# Nanobody candidates against the acyl carrier protein AsbD

The target was the acyl carrier protein AsbD, possibly one domain of it, and the binder was a nanobody. Structures and outcomes alike were computed by a structure prediction model that scored the interface; nothing here was measured.

Target sequence: MRREALKNAVLKIMTEKMELKNVTHLEETMRLNQDLYIDSVMMLQLIVYIEMDVKLCVPEDEVDPKAFLTVGSLLDFMEELQPLQDVNVNN

Starting binder sequence: QVQLQESGGGSVQAGGSLTLSCAASGYTDGIIIEGWFRQAPGKENEGVAAILVSIGLTTYADSVKGRFTISRDNAKDTVYLRMNSLKPEDTAIYYCASVVFLNPEGGQTRYWGQGTQVTVSS

Predicted structure:
């Protein structure tokens, strides 16, 4: 998934799922907490929606907390994730 | 139905410590975020700390980083907030909360505990 498409998916999550109505666009330098007012719970909600809506596999036991600093660091984190796969459902 | 029960609140002197507990029951399948919010008189709710249960990832408000620790006992479905170096501005009603995601295309359900008072005197 290309980086611009990932950024657009994140914007859609923020506005449609997390109801951040004041967010109209994303710049990679925007800080999630200080500029977008994403608090501690909302940062984890983002991770859940990334797995559920964007279909990326978030590792069970480790996520670098630095992924939550800016839109850019979040996109860097998302680019390293594998697509979510359904093959394990059939075990 | 999910139920959350907080305990461990009380009064302490500035610099003291408290540990809050939140026992959960009634979870079904889903992705679960558990966390703590607080509300001081005349102020809006502030998210304090949260944990993503499946992977153990934690986040904290800047105002409590280095002083508060969230942790979870998965066998007991109980989340803890260990609060050290308490300050008068930490005085608030603390609420346990959870957000449960049942499926990727569905909504989410939020559950709240009743709240527990934490008072930090100077």
């Amino acid at each position: 998934m290309r980086r611009e498409a990932l950024k657009n998916a994140v914007l859609k999550i923020m506005t449609e799922k997390m109801e951040l109505k004041n967010v109209t666009h994303l710049e990679e330098t925007m800080r999630l907490n200080q500029d977008l007012y994403i608090d501690s719970v909302m940062m984890l909600q983002l991770i859940v929606y990334i797995e559920m809506d964007v279909k990326l596999c978030v590792p069970e036991d480790e996520v670098d907390p630095k992924a939550f600093l800016t839109v850019g660091s979040l996109l860097d984190f998302m680019e390293e994730l594998q697509p979510l796969q359904d093959v394990n459902v059939n075990n | 139905q999910v139920q959350l029960q907080e305990s461990g609140g009380g009064s302490v002197q500035a610099g003291g410590s408290l540990t809050l507990s939140c026992a959960a029951s009634g979870y079904t399948d889903g992705i679960i975020i558990e966390g703590w919010f607080r509300q001081a008189p005349g102020k809006e709710n502030e998210g304090v700390a949260a944990i993503l249960v499946s992977i153990g990832l934690t986040t904290y408000a800047d105002s409590v980083k280095g002083r508060f620790t969230i942790s979870r006992d998965n066998a007991k479905d109980t989340v803890y907030l260990r609060m050290n170096s308490l300050k008068p501005e930490d005085t608030a009603i603390y609420y346990c909360a959870s957000v449960v995601f049942l499926n990727p295309e569905g909504g989410q359900t939020r559950y709240w505990g009743q709240g527990t008072q934490v008072t930090v005197s100077s």

Residues are numbered sequentially along each chain as shown, not by an antibody scheme.

In the starting model, the binder covered a largely nonpolar patch of target helix. Binder Ile31, Ile33 and Phe101 packed around target Leu44, Gln45, Val48, Tyr49 and Met52. In CDR2 and its surroundings, binder Phe37, Ala50, Leu52 and Leu57 reached target Val41, Leu44, Val63 and Phe68, while Ile55 lay against Glu60. Binder Thr59 hydrogen-bonded to the backbone of target Ser40, and binder Gln108 to target Gln45. This design was the first lead.

## 1. Ile31 to Leu with Phe101 to Tyr

This candidate changed Ile31 to Leu in CDR1 and Phe101 to Tyr in CDR3. It was a far poorer predicted binder, so the current lead stayed. Ile31 had packed on target Val48 and Met52, and Phe101 on Gln45, Val48, Tyr49 and Met52. The model could not place the new pair reliably. Tyrosine's added polarity may have suited this nonpolar patch badly, but the two changes were not separated.

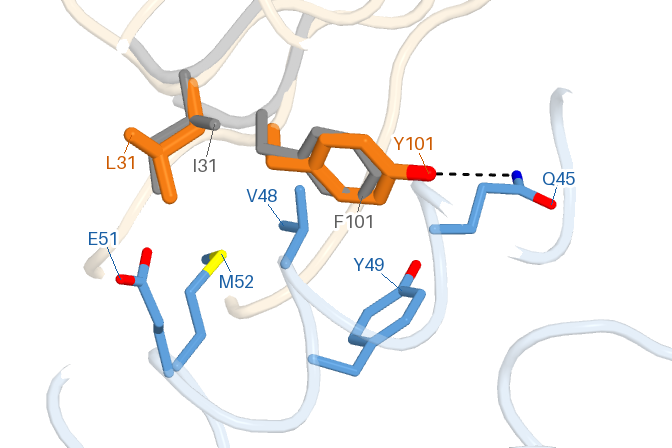
Close-up of Ile31 to Leu and Phe101 to Tyr, old side chains gray, new ones orange and target residues blue, including Gln45, Val48, Tyr49 and Met52. Throughout, dashed lines are the polar contacts of just the one model drawn; the description keeps to bonds found in a majority of the models.

## 2. Ile51 to Leu with Thr59 to Ser

Here Ile51 became Leu and Thr59 became Ser, both in CDR2. Together they were predicted to impair binding severely, and the current lead was kept. Ile51 had only brushed target Leu44. Thr59 had done more, hydrogen-bonding to the backbone of Ser40 and packing on Ser40 and Leu44. No dependable placement emerged for the pair. Serine keeps the hydroxyl but is smaller, so lost packing may have contributed.

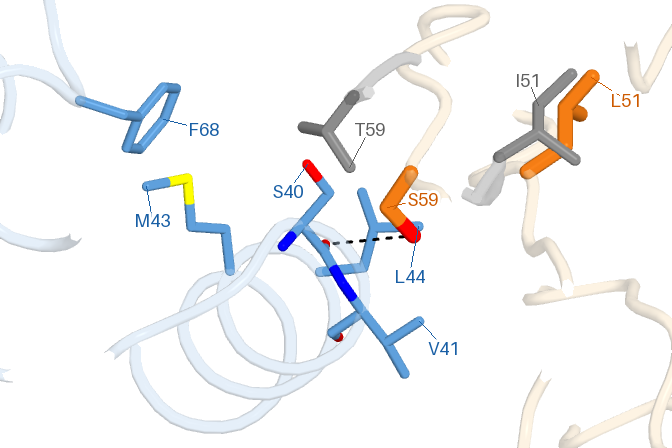
Close-up of Ile51 to Leu and Thr59 to Ser, with target Ser40, Val41, Met43, Leu44 and Phe68.

## 3. Leu52 to Tyr with Gln108 to Asp

This candidate combined Leu52 to Tyr in CDR2 with Gln108 to Asp in CDR3. Predicted affinity was higher, and it became the current lead. Leu52 had packed on target Leu44; Tyr52 instead packed on Ile47, Val48 and Glu51 and hydrogen-bonded to Glu51. Asp108 kept the hydrogen bond to Gln45 and added one to Tyr49. Elsewhere, binder Ala50 gained packing on Leu44, and binder Arg110 a hydrogen bond to Gln45. Tyrosine's mix of aromatic surface and polar hydroxyl plausibly suited its new surroundings, though the pair shares the credit.

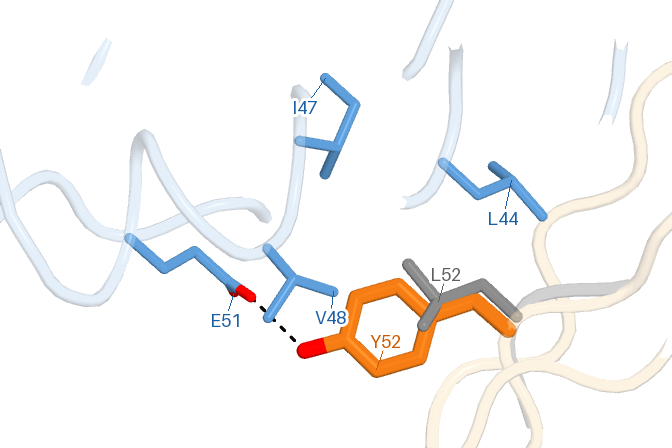
Close-up of Leu52 to Tyr, with target Leu44, Ile47, Val48 and Glu51.

## 4. Phe101 to Leu

The single change was Phe101 to Leu, in CDR3. It was expected to reduce affinity, clearly though not drastically, so the current lead stood. Leu101 still packed on target Gln45 and Val48 but no longer on Tyr49 or Met52. Binder Ile31 also lost Met52, Ile33 lost Val48, and Asp108 lost its bond to Gln45, while Phe37 gained packing on Asp39. Leucine's smaller, non-aromatic side chain probably covered less of the patch.

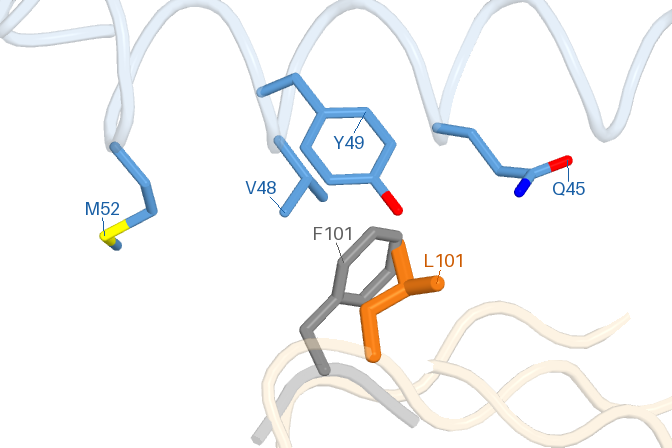
Close-up of Phe101 to Leu, with target Gln45, Val48, Tyr49 and Met52.

## 5. Tyr52 to Val with Leu102 to Ile

Tyr52 was changed to Val in CDR2 and Leu102 to Ile in CDR3. The combination was expected to hurt badly, and the current lead was retained. Tyr52 had packed on target Ile47, Val48 and Glu51 and hydrogen-bonded to Glu51; Leu102 had held no steady target contact. The model gave no trustworthy arrangement for the new pair. Valine's side chain cannot hydrogen-bond to Glu51, a likely but unisolated part of the loss.

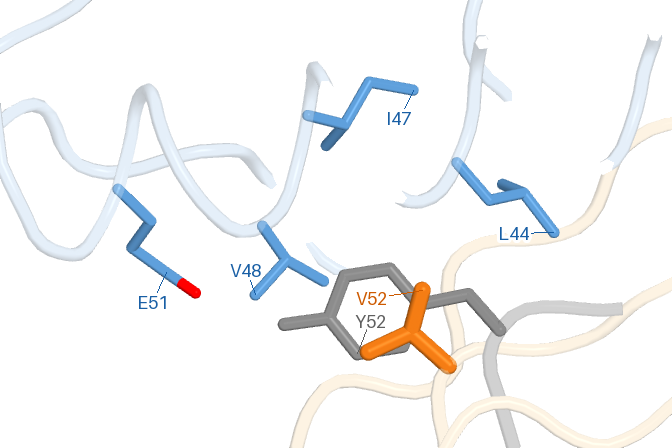
Close-up of Tyr52 to Val, with target Leu44, Ile47, Val48 and Glu51.

## 6. Ile55 to Arg with Glu105 to Thr

This candidate carried Ile55 to Arg in CDR2 and Glu105 to Thr in CDR3. It was a better predicted binder and became the current lead. Ile55 had packed only on target Glu60. Arg55 kept that contact, formed a salt bridge with Glu51 and hydrogen-bonded to the backbone of Val58 and Pro59. Position 105 had no steady contact before or after. Some packing was lost: Ile31 on Met52, Tyr52 on Glu51, and Thr59 on Phe68. Positive charge beside two acidic residues likely helped, although the contribution of Thr105 remains unknown.

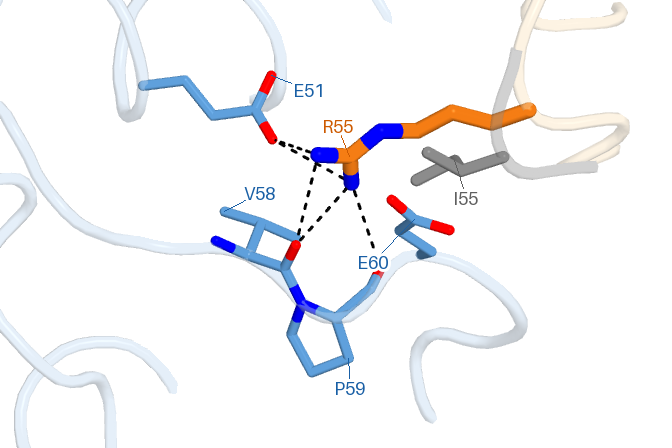
Close-up of Ile55 to Arg, with target Glu51, Val58, Pro59 and Glu60.

## 7. Ile33 to Pro with Asn103 to Leu

Ile33 in CDR1 became Pro, and Asn103 in CDR3 became Leu. Predicted affinity was far lower, leaving the current lead in place. Ile33 had packed on target Leu44, Gln45 and Val48, whereas Asn103 had no lasting contact. The new pair had no reliable modelled position. Proline's smaller side chain may have filled the site poorly, but Leu103 could also have contributed.

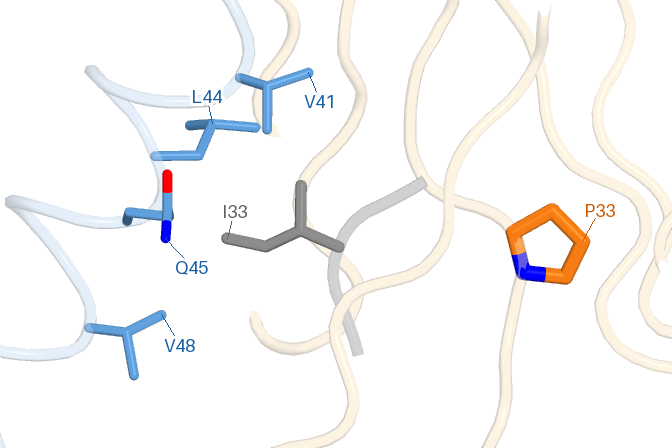
Close-up of Ile33 to Pro, the variant laid onto the earlier design's pose, with target Val41, Leu44, Gln45 and Val48.

## 8. Leu57 to Phe with Thr59 to Ile

Two CDR2 changes were made, Leu57 to Phe and Thr59 to Ile. They were predicted to impair binding greatly, and the current lead did not change. Leu57 had packed on target Leu44 and Val63; Thr59 had packed on Ser40 and Leu44 and hydrogen-bonded to the backbone of Ser40. The replacements could not be placed with confidence. Isoleucine has no hydroxyl with which to keep that bond, a probable cost, though the larger Phe57 was not tested apart from it.

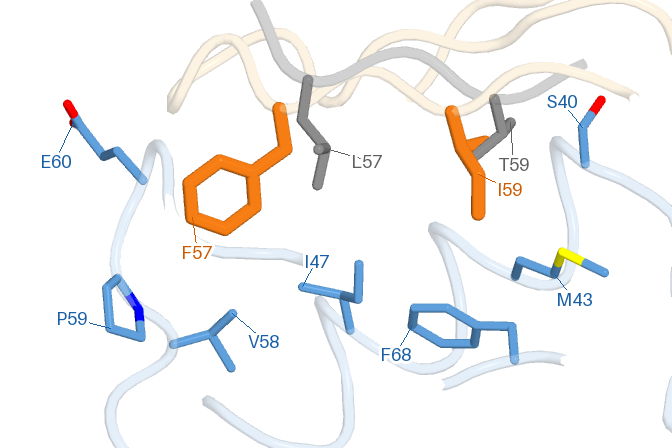
Close-up of Leu57 to Phe and Thr59 to Ile, with target Ser40, Met43, Ile47, Val58, Pro59, Glu60 and Phe68.

## 9. Gly106 to Thr with Arg110 to Asn

In CDR3, Gly106 was changed to Thr and Arg110 to Asn. This was a far poorer predicted binder, and the current lead remained. Gly106 had lain lightly against target Lys17, Tyr49 and Met52, and Arg110 had hydrogen-bonded to Gln45. Neither new residue received a dependable position. Asparagine is shorter than arginine and may not have reached Gln45, but the effects cannot be divided.

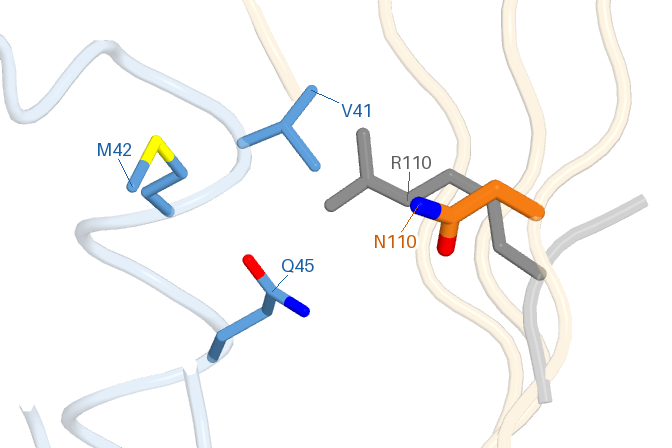
Close-up of Arg110 to Asn, with target Val41, Met42 and Gln45.

## 10. Phe101 to Tyr

Phe101 to Tyr was made alone on the current lead. It was expected to reduce affinity sharply, so the lead held. Phe101 had packed on target Gln45, Val48 and Tyr49; as the binder shifted, Tyr101 packed on Met52 and hydrogen-bonded to Asp53. Binder Ile32 gained Val48, Tyr52 gained packing on Glu51, and the backbone of Asn103 bonded to Lys17. In exchange, Ile31 lost Val48, Ile33 lost Leu44 and Phe37 lost Asp39. The polar hydroxyl probably fitted the original nonpolar contact poorly.

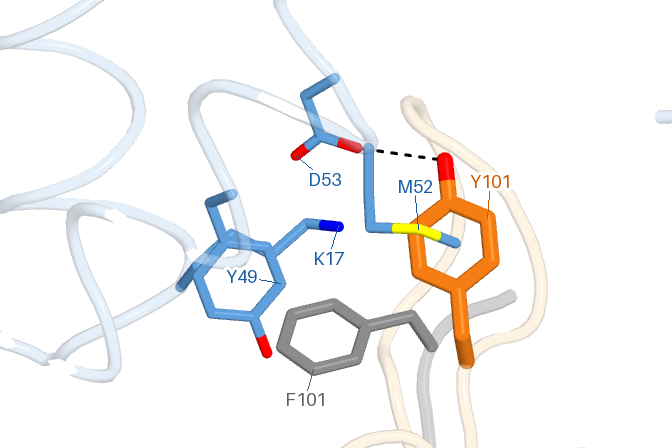
Close-up of Phe101 to Tyr, the old binder laid onto the new pose, with target Lys17, Tyr49, Met52 and Asp53.

## 11. Ile33 to Phe

This candidate had one change, Ile33 to Phe in CDR1. It was expected to hurt strongly, and the current lead was kept. Ile33 had packed on target Leu44, Gln45 and Val48, but the model settled on no credible placement for Phe33. The larger aromatic ring was probably too bulky for the space isoleucine had filled.

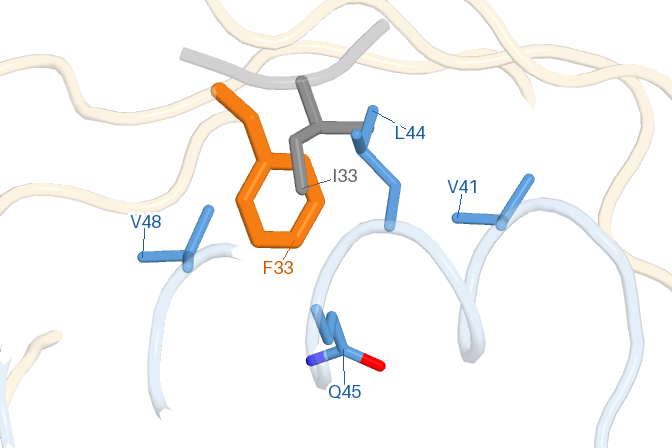
Close-up of Ile33 to Phe, with target Val41, Leu44, Gln45 and Val48.

## 12. Leu102 to Asp

Leu102 to Asp, in CDR3, was the only change. It was predicted to improve binding and became the current lead. Neither residue held a steady target contact. The one recorded gain was elsewhere, where binder Thr59 packed on target Phe68. These contacts do not explain the improvement.

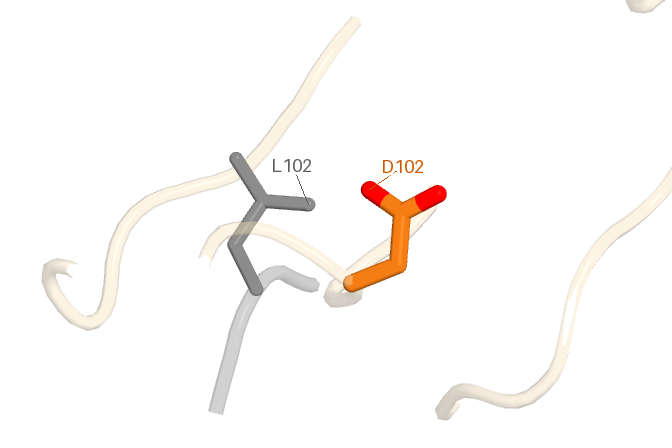
Close-up of Leu102 to Asp, with no target residue close enough to be drawn.

## 13. Ala50 to Asn with Gly106 to Ser

Ala50 became Asn in CDR2, and Gly106 became Ser in CDR3. Predicted affinity was much lower, so the current lead stayed. Ala50 had packed on target Ser40, Val41 and Leu44; Asn50 kept Val41 and hydrogen-bonded to Ser40, but lost Leu44. Ser106 kept the backbone bond to Lys17 and added side-chain bonds to Lys17 and Asp53. Ile31 gained Met52 and Tyr52 gained packing on Glu51, while the Ala49 backbone bond to Ser40, Thr59 packing on Phe68 and Val99 packing on Gln45 disappeared. The larger, polar Asn50 may have disturbed a tight contact, which new hydrogen bonds did not offset.

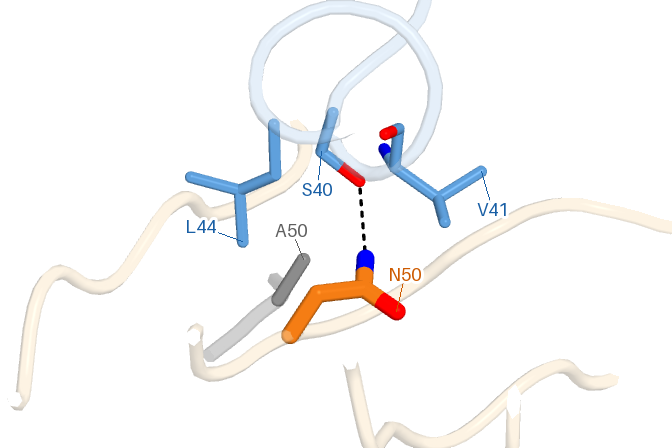
Close-up of Ala50 to Asn, with target Ser40, Val41 and Leu44.

## 14. Ile33 to Ala with Leu57 to Gln

The changes were Ile33 to Ala in CDR1 and Leu57 to Gln in CDR2. Together they made a far poorer predicted binder, and the current lead was unchanged. Ile33 had packed on target Leu44, Gln45 and Val48, and Leu57 on Leu44 and Val63. The model offered no secure placement for either replacement. Less nonpolar surface at both positions is a reasonable explanation, without showing which mattered more.

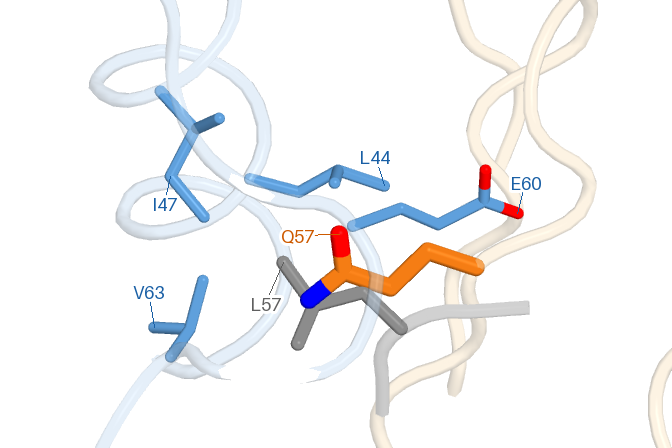
Close-up of Leu57 to Gln, with target Leu44, Ile47, Glu60 and Val63.

## 15. Arg55 to Tyr with Gly106 to Arg

Arg55 was changed to Tyr in CDR2, and Gly106 to Arg in CDR3. The pair was predicted to impair binding heavily, leaving the current lead in place. Arg55 had paired with target Glu51, hydrogen-bonded to the backbone of Val58 and Pro59, and packed on Glu60. Gly106 had made a backbone bond to Lys17. Neither new side chain could be positioned reliably. Tyrosine lacks the positive charge for the salt bridge, though Arg106 may also have done harm.

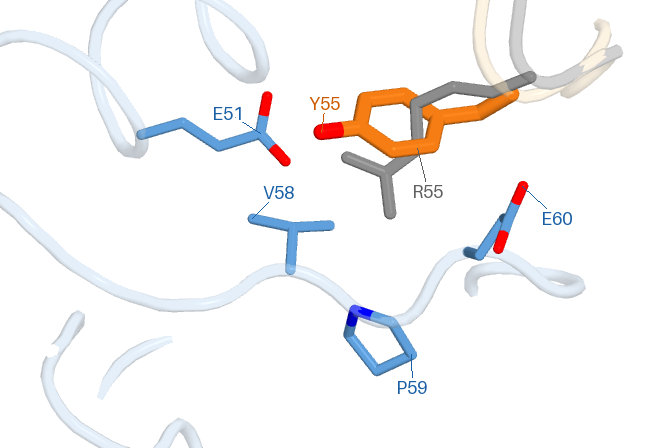
Close-up of Arg55 to Tyr, the variant laid onto the earlier design's pose, with target Glu51, Val58, Pro59 and Glu60.

## 16. Val99 to Thr with Phe101 to Val

Both changes lay in CDR3: Val99 to Thr and Phe101 to Val. The candidate was expected to lose a great deal of affinity, and the current lead remained. Val99 had packed on target Gln45, and Phe101 on Gln45, Val48, Tyr49 and Met52; neither replacement kept a steady contact. Leu57 gained Ile47 and Asp61, but Ile31 lost Val48, Ala50 lost Ser40, and the Ala49 backbone bond to Ser40 vanished. Valine is much smaller than phenylalanine, which probably left the patch uncovered, with Thr99 a possible contributor.

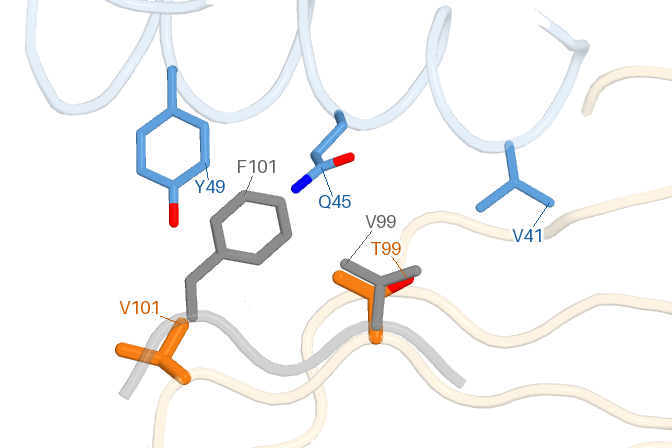
Close-up of Val99 to Thr and Phe101 to Val, the old binder laid onto the new pose, with target Val41, Gln45 and Tyr49.

## The overall best design

The best design was the lead set by Leu102 to Asp. It also carried Leu52 to Tyr, Ile55 to Arg, Glu105 to Thr and Gln108 to Asp, and was a far better predicted binder than the start.

Final binder sequence: QVQLQESGGGSVQAGGSLTLSCAASGYTDGIIIEGWFRQAPGKENEGVAAIYVSRGLTTYADSVKGRFTISRDNAKDTVYLRMNSLKPEDTAIYYCASVVFDNPTGGDTRYWGQGTQVTVSS

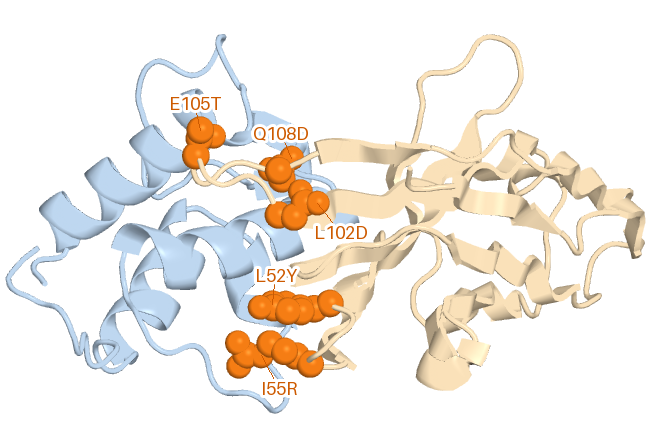
The whole final complex, target pale blue and binder pale orange, with side chains that differ from the start as orange spheres.

## What this target wants from a binder

The predictions favored a nonpolar core with polar and charged contacts around it. At position 101, phenylalanine was preferred for target Gln45, Val48, Tyr49 and Met52: leucine and tyrosine each did worse alone, and valine did worse alongside Thr99. Position 33 favored isoleucine. Phenylalanine failed there alone, while proline and alanine failed only in pairs, so the case against those two is less certain.

Around this core, the predictions favored Tyr52 and Arg55 facing target Glu51, with Arg55 also near Glu60, and Asp108 bonding to Gln45 and Tyr49. Each arrived with a partner, so its separate value is unproven. Thr59, which both packs and hydrogen-bonds at Ser40, looked worth keeping, as did the small Ala50, the nonpolar Leu57, and Gly106 beside Lys17; every test of these was also paired. Asp102 helped on its own, for reasons the contacts do not show.

What the predictions advise against is adding polarity or removing bulk at position 101, altering the size of residue 33, and assuming that extra hydrogen bonds repay a disturbed core.